# Fitting a minibinder to a sulfurtransferase surface

How do you cover an oily patch without stranding the polar groups around it? This site on a sulfurtransferase from Hahellaceae sets methionines and prolines beside serines, a glutamine and an arginine. The first group suits hydrocarbon neighbors, while the second needs replacements for any hydrogen bonds to water that a binder takes away.

Target sequence: MARTEFPTDKEGFLRDTRDWSESVAHELARAGSIELDPPRLKLLVAARDYYDQYGQAPLARSFVRHCQQQDPAVSSMTLMQYFPPSSQAGSSIKQICRIAGLPKPPGCL

Starting minibinder, 67 residues: DDFPNRSIDSLYRRLIELFELFKRMKRAGMPSPEVRREIKRLLRVLARYGDDDDREMIADLMDFIDQ

Predicted starting complex, target first:
């Protein structure tokens, strides 16, 4: 099965969010040395749901509140544990948006 | 003793380990003031030297540990 072509910018963000699929998500995650598992995928889908609903990529606090509507156990600790911040990968929310195929969150530079 | 980027990355790894330990001990009915104190120390360092994008997360973690 051939890998789907998906153009990204220099930071690895999809240029067209419609290119996103679970297969693309795994490729985007591997570029940041993350192996996706069901809990991480659930967070990525929630981020895309946020984007579909509000028309913009989420910031961390807004994303946590969004996730808590369906899973009250989600917290900032959840984000940190699944997508650890680092100098290479950036903040948890930046990593989530990149791997979810969304535009950069506002204020992330 | 801090190298900005390497120190920050290692502080996050240690913070994650300590939070896991803290939660495990609390679940067992044996919360550790020493682990709580070290978590708070790391969070203060990260608040000072960490990425601004992490600032809200760090504040939320500090509130959690203070409960």

The binder presents its first and third helices to the site. Facing them are the target's Arg61, Ser76, Met77, Met80 and Gln81, all in helices, and a loop that includes Pro84, Pro85, Ser86 and Ser87.

Every structure and binding outcome here is a prediction, with no experimental measurement behind it. Each mutant is made from, and compared with, the best design so far, called the working design.

## 1. E56D

E56D, in the binder's third helix, leaves predicted binding about the same. Like glutamate, the shorter aspartate rests against target Arg61 and hydrogen bonds to it through the backbone, an interaction that need not depend on side-chain length. The working design keeps Glu56.

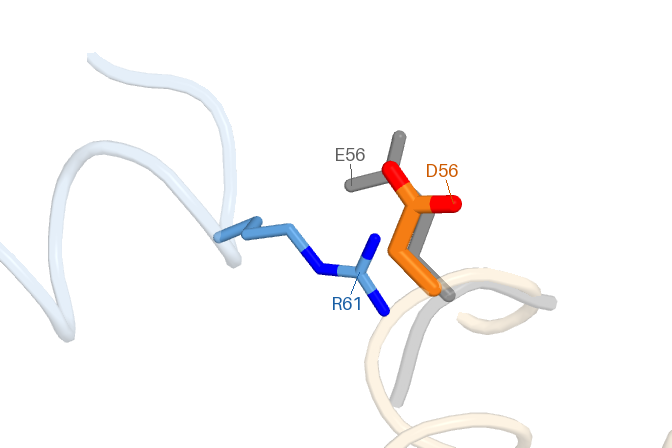
E56D beside target Arg61, with the old side chain in gray, the new one in orange and the target in blue. Only one of the repeated predictions is pictured each time, with dashes for its possible hydrogen bonds; a bond that most other predictions lack is treated as absent in the text.

## 2. N5A and F64E

With N5A in the first helix and F64E in the third, predicted binding is stronger. Binder Asn5 lay against target Ser87, which alanine only grazes. Binder Phe64 covered target Met77, whereas glutamate just reaches Met77 and Ser75. The binder's Met57 also loses contact with target Ser76.

These lighter contacts do not explain the gain, and neither mutation can be credited alone. Both enter the working design.

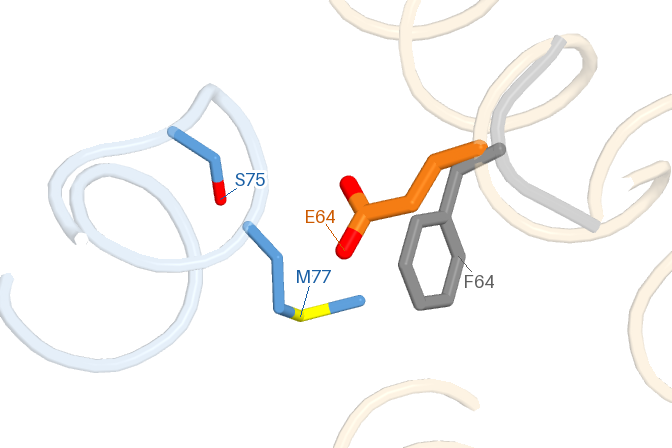
F64E with target Ser75 and Met77.

## 3. L15F and E56T

Pairing L15F in the first helix with E56T in the third gives a poorer predicted binder. Binder Leu15 touched target Met80; phenylalanine reaches Met77 too, but its neighbor Ile16 loses Met80. Binder Thr56 still meets target Arg61, though without a negative charge. Crowding by the ring or the missing charge could be responsible, and both mutations are dropped.

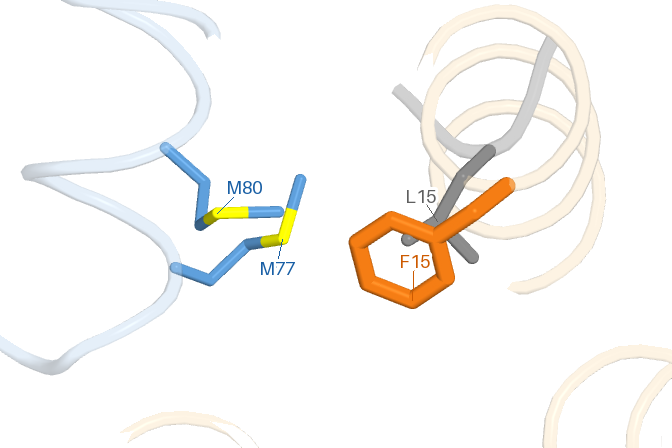
L15F with target Met77 and Met80.

## 4. M57E

M57E is predicted to impair binding. This third-helix methionine nestles against target Met80 and Pro85. Glutamate keeps Met80 and hydrogen bonds to the target's Ser92 backbone, but gives up Pro85. Elsewhere, binder Glu20 gains a hydrogen bond to target Gln81, while binder Asp60 loses its bond to target Ser76. Placing a charge among nonpolar groups probably costs more than the new bonds repay, and Met57 stays.

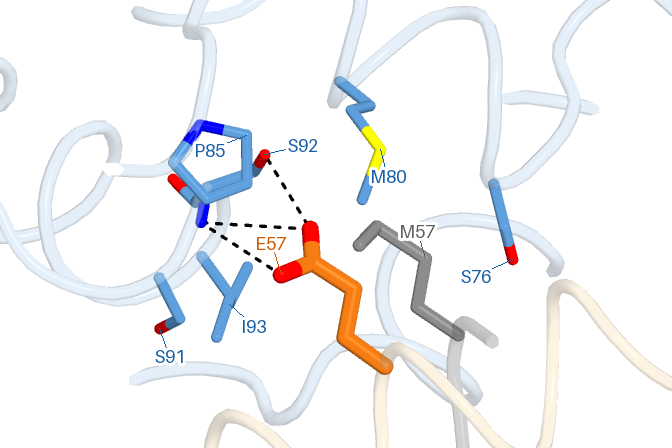
M57E among target residues including Met80, Pro85 and Ser92.

## 5. D9E and E64V

The mutant carrying D9E in the first helix and E64V in the third ranks far worse. Binder Asp9 hydrogen bonds to the side chain and backbone of target Ser87, while the longer glutamate merely leans on Ser86. Binder Val64 brushes target Ser75 and no longer reaches Met77.

Binder Glu20 gains a hydrogen bond to target Gln81, and binder Asp60 settles against target Ser76, evidently without compensating. The lost loop bonds are a plausible cause, though this pair cannot apportion the damage. Neither mutation is kept.

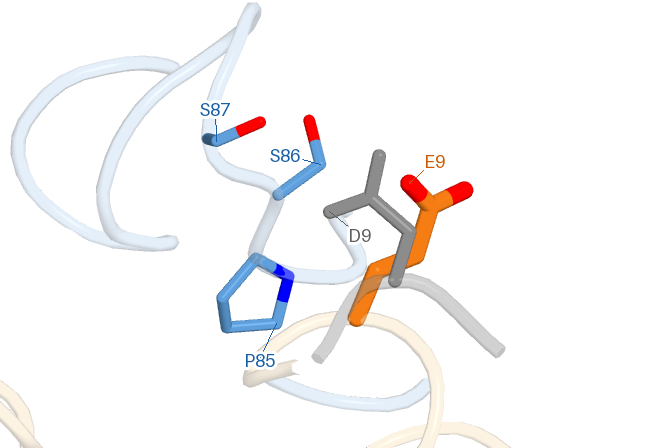
D9E with target Pro85, Ser86 and Ser87.

## 6. I16P and E20Q

Predicted binding is weaker with I16P and E20Q, both in the first helix. Binder Ile16 sat against target Met80 and Pro84; proline instead meets Met77, Met80 and Gln81. Binder residue 20 skims Gln81 either way, and binder Asp60 loses its hydrogen bond to target Ser76. Proline lacks the backbone NH that helices rely on, making it the likelier culprit, but its effect is not isolated. The working design stands.

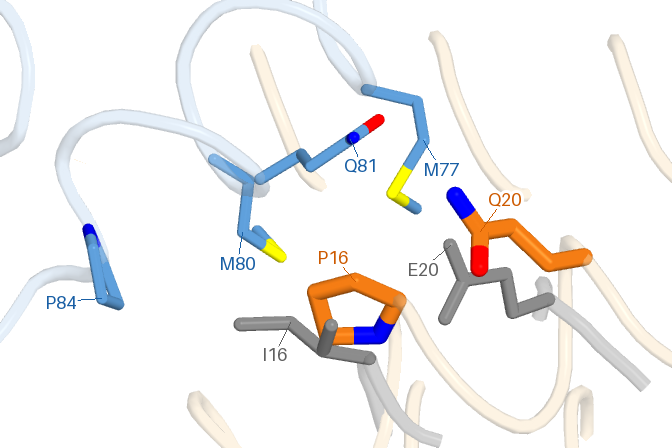
I16P and E20Q with target Met77, Met80, Gln81 and Pro84.

## 7. Y12N and D54S

Together, Y12N in the first helix and D54S in the third are predicted to be damaging. Binder Tyr12 lay against target Pro85, whereas asparagine touches Pro84 and hydrogen bonds to the Pro85 backbone. Binder Ser54 scarcely reaches target Pro85 and Ser91, where aspartate made close contact. Although binder Met57 picks up target Leu79, both mutations loosen the packing around Pro85, which may explain the result. Both are discarded.

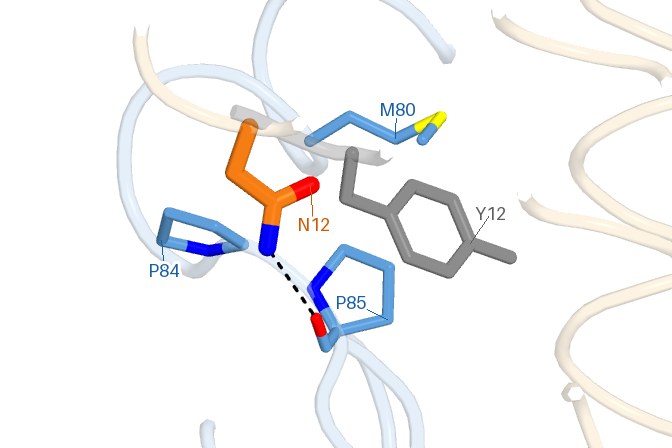
Y12N with target Met80, Pro84 and Pro85.

## 8. Y12E

Y12E makes a far poorer predicted binder. No reliable bound arrangement emerges, so the glutamate's contacts cannot be described. Aromatic rings often stack well on proline, and a flexible, charged side chain is presumably a poor substitute against target Pro85. The binder retains Tyr12.

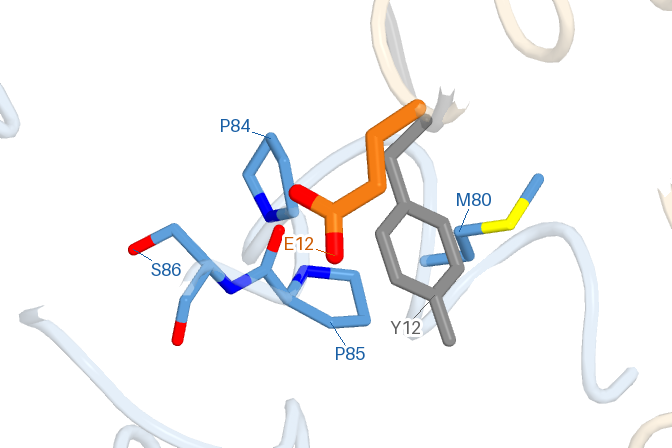
Y12E laid onto the working design's pose, with target Met80, Pro84, Pro85 and Ser86.

## 9. A5F

A5F, early in the first helix, ranks worse. Alanine grazed target Ser87, but phenylalanine finds no lasting partner, and binder Leu15 loses contact with target Met80. The ring seems to add oily surface without burying it against the target. Ala5 remains.

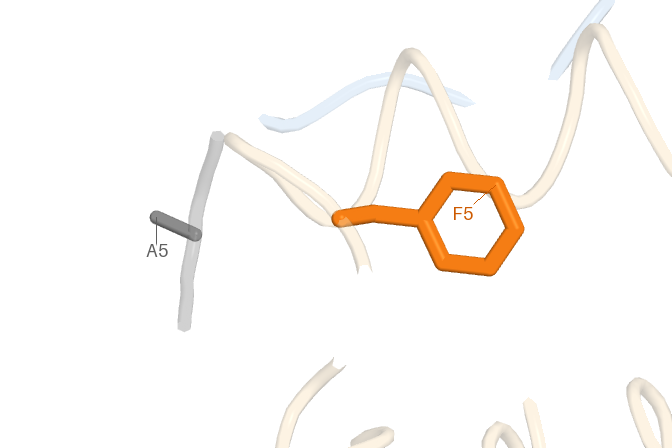
A5F with the previous binder laid onto the new pose and no target residue near enough to draw.

## 10. D9E

On its own, D9E weakens predicted binding. Again the binder keeps contact with target Ser86 and loses its hydrogen bonds to Ser87, and a new salt bridge from binder Glu56 to target Arg61 does not rescue it. Since the charge is unchanged, the extra methylene probably misplaces the carboxylate. The larger drop in mutant 5 suggests that E64V added harm there. Asp9 stays.

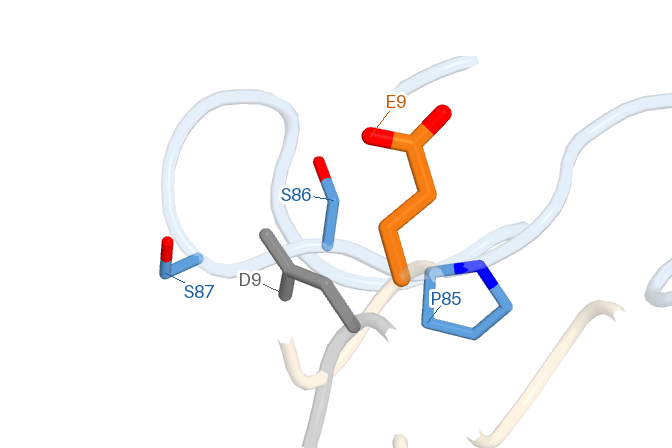
D9E beside target Pro85, Ser86 and Ser87.

## 11. D54L and D60E

Combining D54L and D60E in the third helix is predicted to impair binding. Binder Leu54 lets go of target Pro85 and Ser91. Binder Glu60 lies along target Arg61 and preserves the salt bridge, but loses the hydrogen bond to Ser76. Either loss could matter, despite a new contact between binder Tyr12 and target Ser86. Both aspartates are retained.

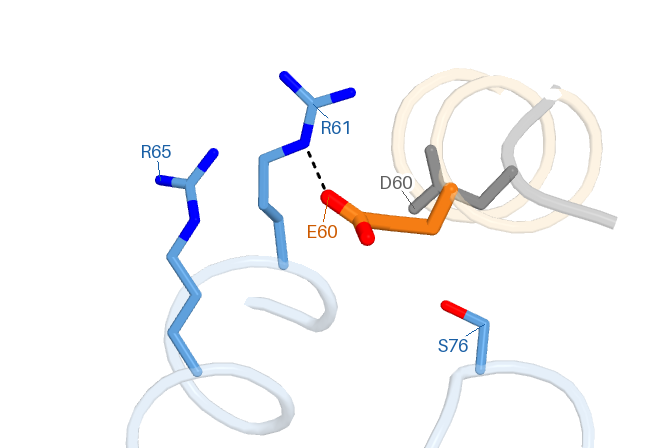
D60E with target Arg61, Arg65 and Ser76.

## 12. A5S

A5S is predicted to be tolerated, with no clear change. Serine, like alanine, only brushes target Ser87, consistent with a peripheral position where either small residue fits. The working design keeps alanine.

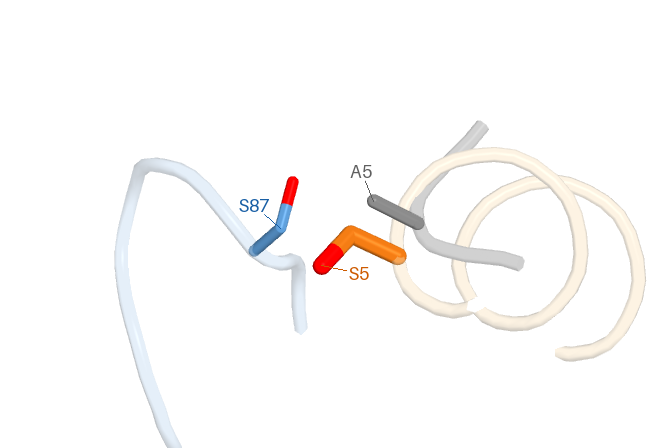
A5S with target Ser87.

## 13. K23Q

K23Q, in the first helix, is predicted to improve binding. Lysine hardly reached target Gln81, whereas glutamine hydrogen bonds to it, plausibly because amides can pair as donor and acceptor. Target Ser76 also changes partners, losing its hydrogen bond to binder Asp60 and gaining a bond and close contact with binder Glu64. Gln23 joins the working design.

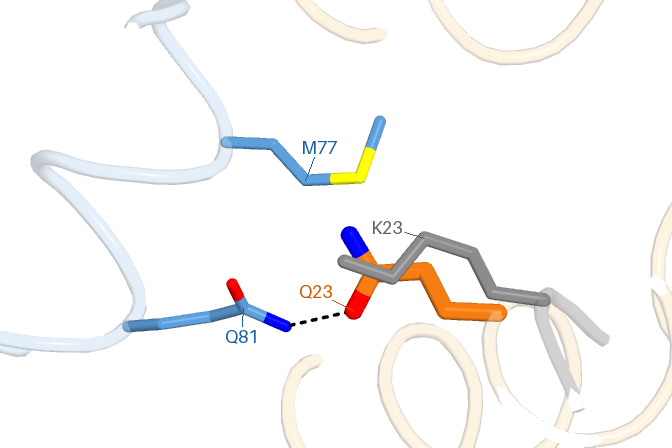
K23Q with target Met77 and Gln81.

## 14. F19V

Predicted binding is stronger with F19V, a turn away on the same helix. Phenylalanine touched target Met77 and Met80, while valine keeps only Met77, and binder Asp60 no longer presses against target Arg61. The contacts offer no clear reason for the gain, although a compact side chain might let the helix seat more comfortably. Val19 is carried forward.

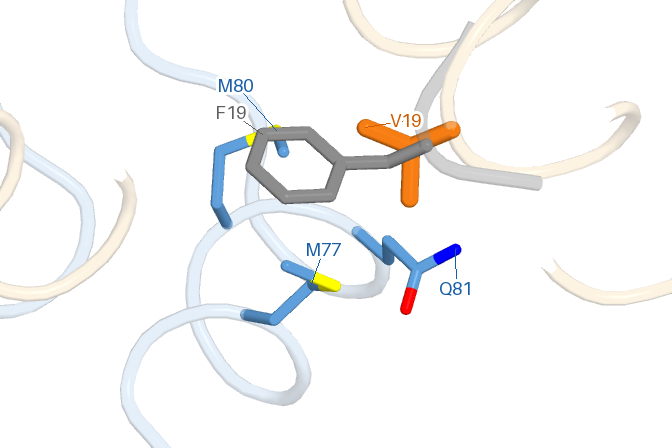
F19V with target Met77, Met80 and Gln81.

## 15. D52G

The D52G mutant ranks about level with the working design. Neither aspartate nor glycine at this third-helix position makes sustained contact with the target, which fits the lack of effect. Asp52 stays.

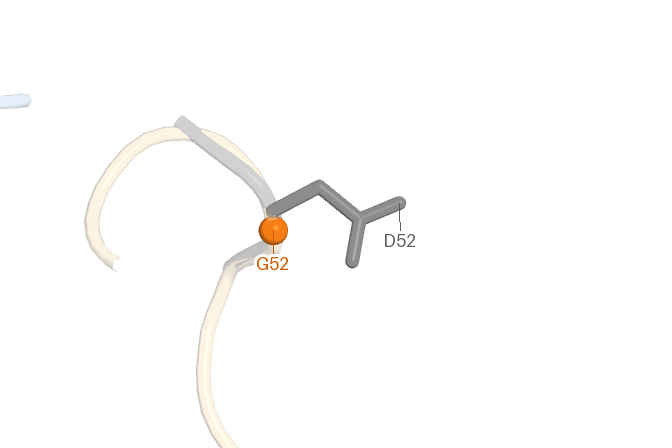
D52G, with no target residue near enough to draw.

## 16. E20M

E20M, in the first helix, is predicted to be severely damaging. Methionine presses against target Gln81, which glutamate only skimmed. Binder Gln23 loses its hydrogen bond to Gln81, and binder Glu64 loses its bond to target Ser75, while the binder's Gln23 and Ile65 gain contact with target Met77. The added packing appears to be a poor trade for those polar interactions, and Glu20 is kept.

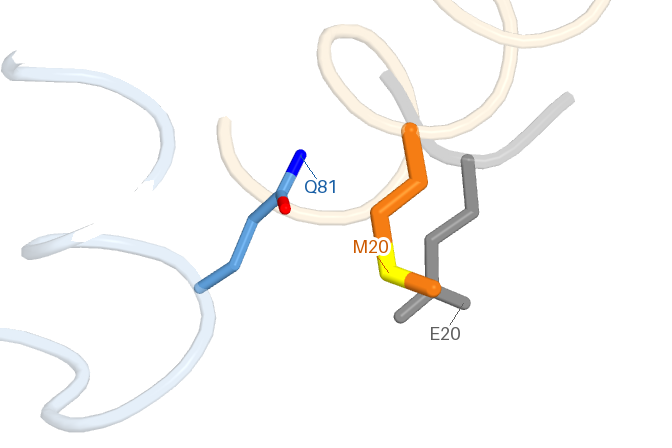
E20M with target Gln81.

## What this target wants

The best design is mutant 14, carrying N5A, F19V, K23Q and F64E. It ranks far better than the start, and its interface is predicted with confidence.

Final sequence: DDFPARSIDSLYRRLIELVELFQRMKRAGMPSPEVRREIKRLLRVLARYGDDDDREMIADLMDEIDQ

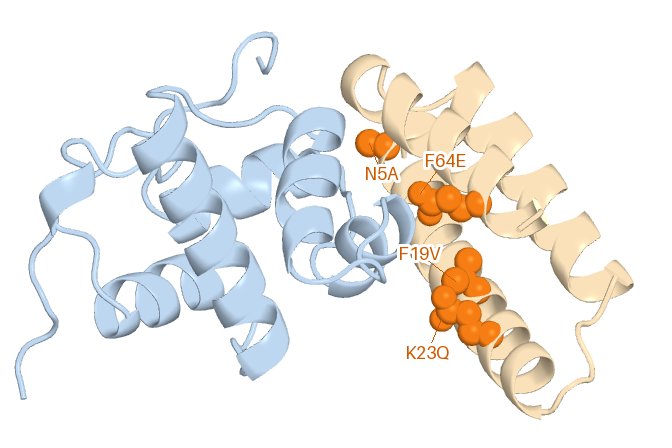
The final complex, with the target in pale blue, the binder in pale orange and side chains that differ from the start as orange spheres.

The predictions favor a nonpolar center of moderate bulk. The binder's Leu15, Ile16, Val19, Met57 and Leu61 cover the patch around target Met77 and Met80, with valine preferred to phenylalanine at position 19. Target Pro85 is met by the binder's aromatic Tyr12, along with Asp54 and Met57.

Around that center, they favor polar side chains of suitable reach. Binder Asp9 hydrogen bonds to target Ser87, and binder Gln23 to target Gln81. The binder's Glu56 and Asp60 form salt bridges with target Arg61, and Asp60 bonds to target Ser76 in the final model. Binder Glu64 engages the target's Ser75 and the backbone of Ser76 and Met77.

On the binder, the predictions argue against glutamate at positions 9, 12 and 57, phenylalanine at 5 and methionine at 20. Proline at 16 and valine at 64 are also suspect, although each appears only alongside another mutation.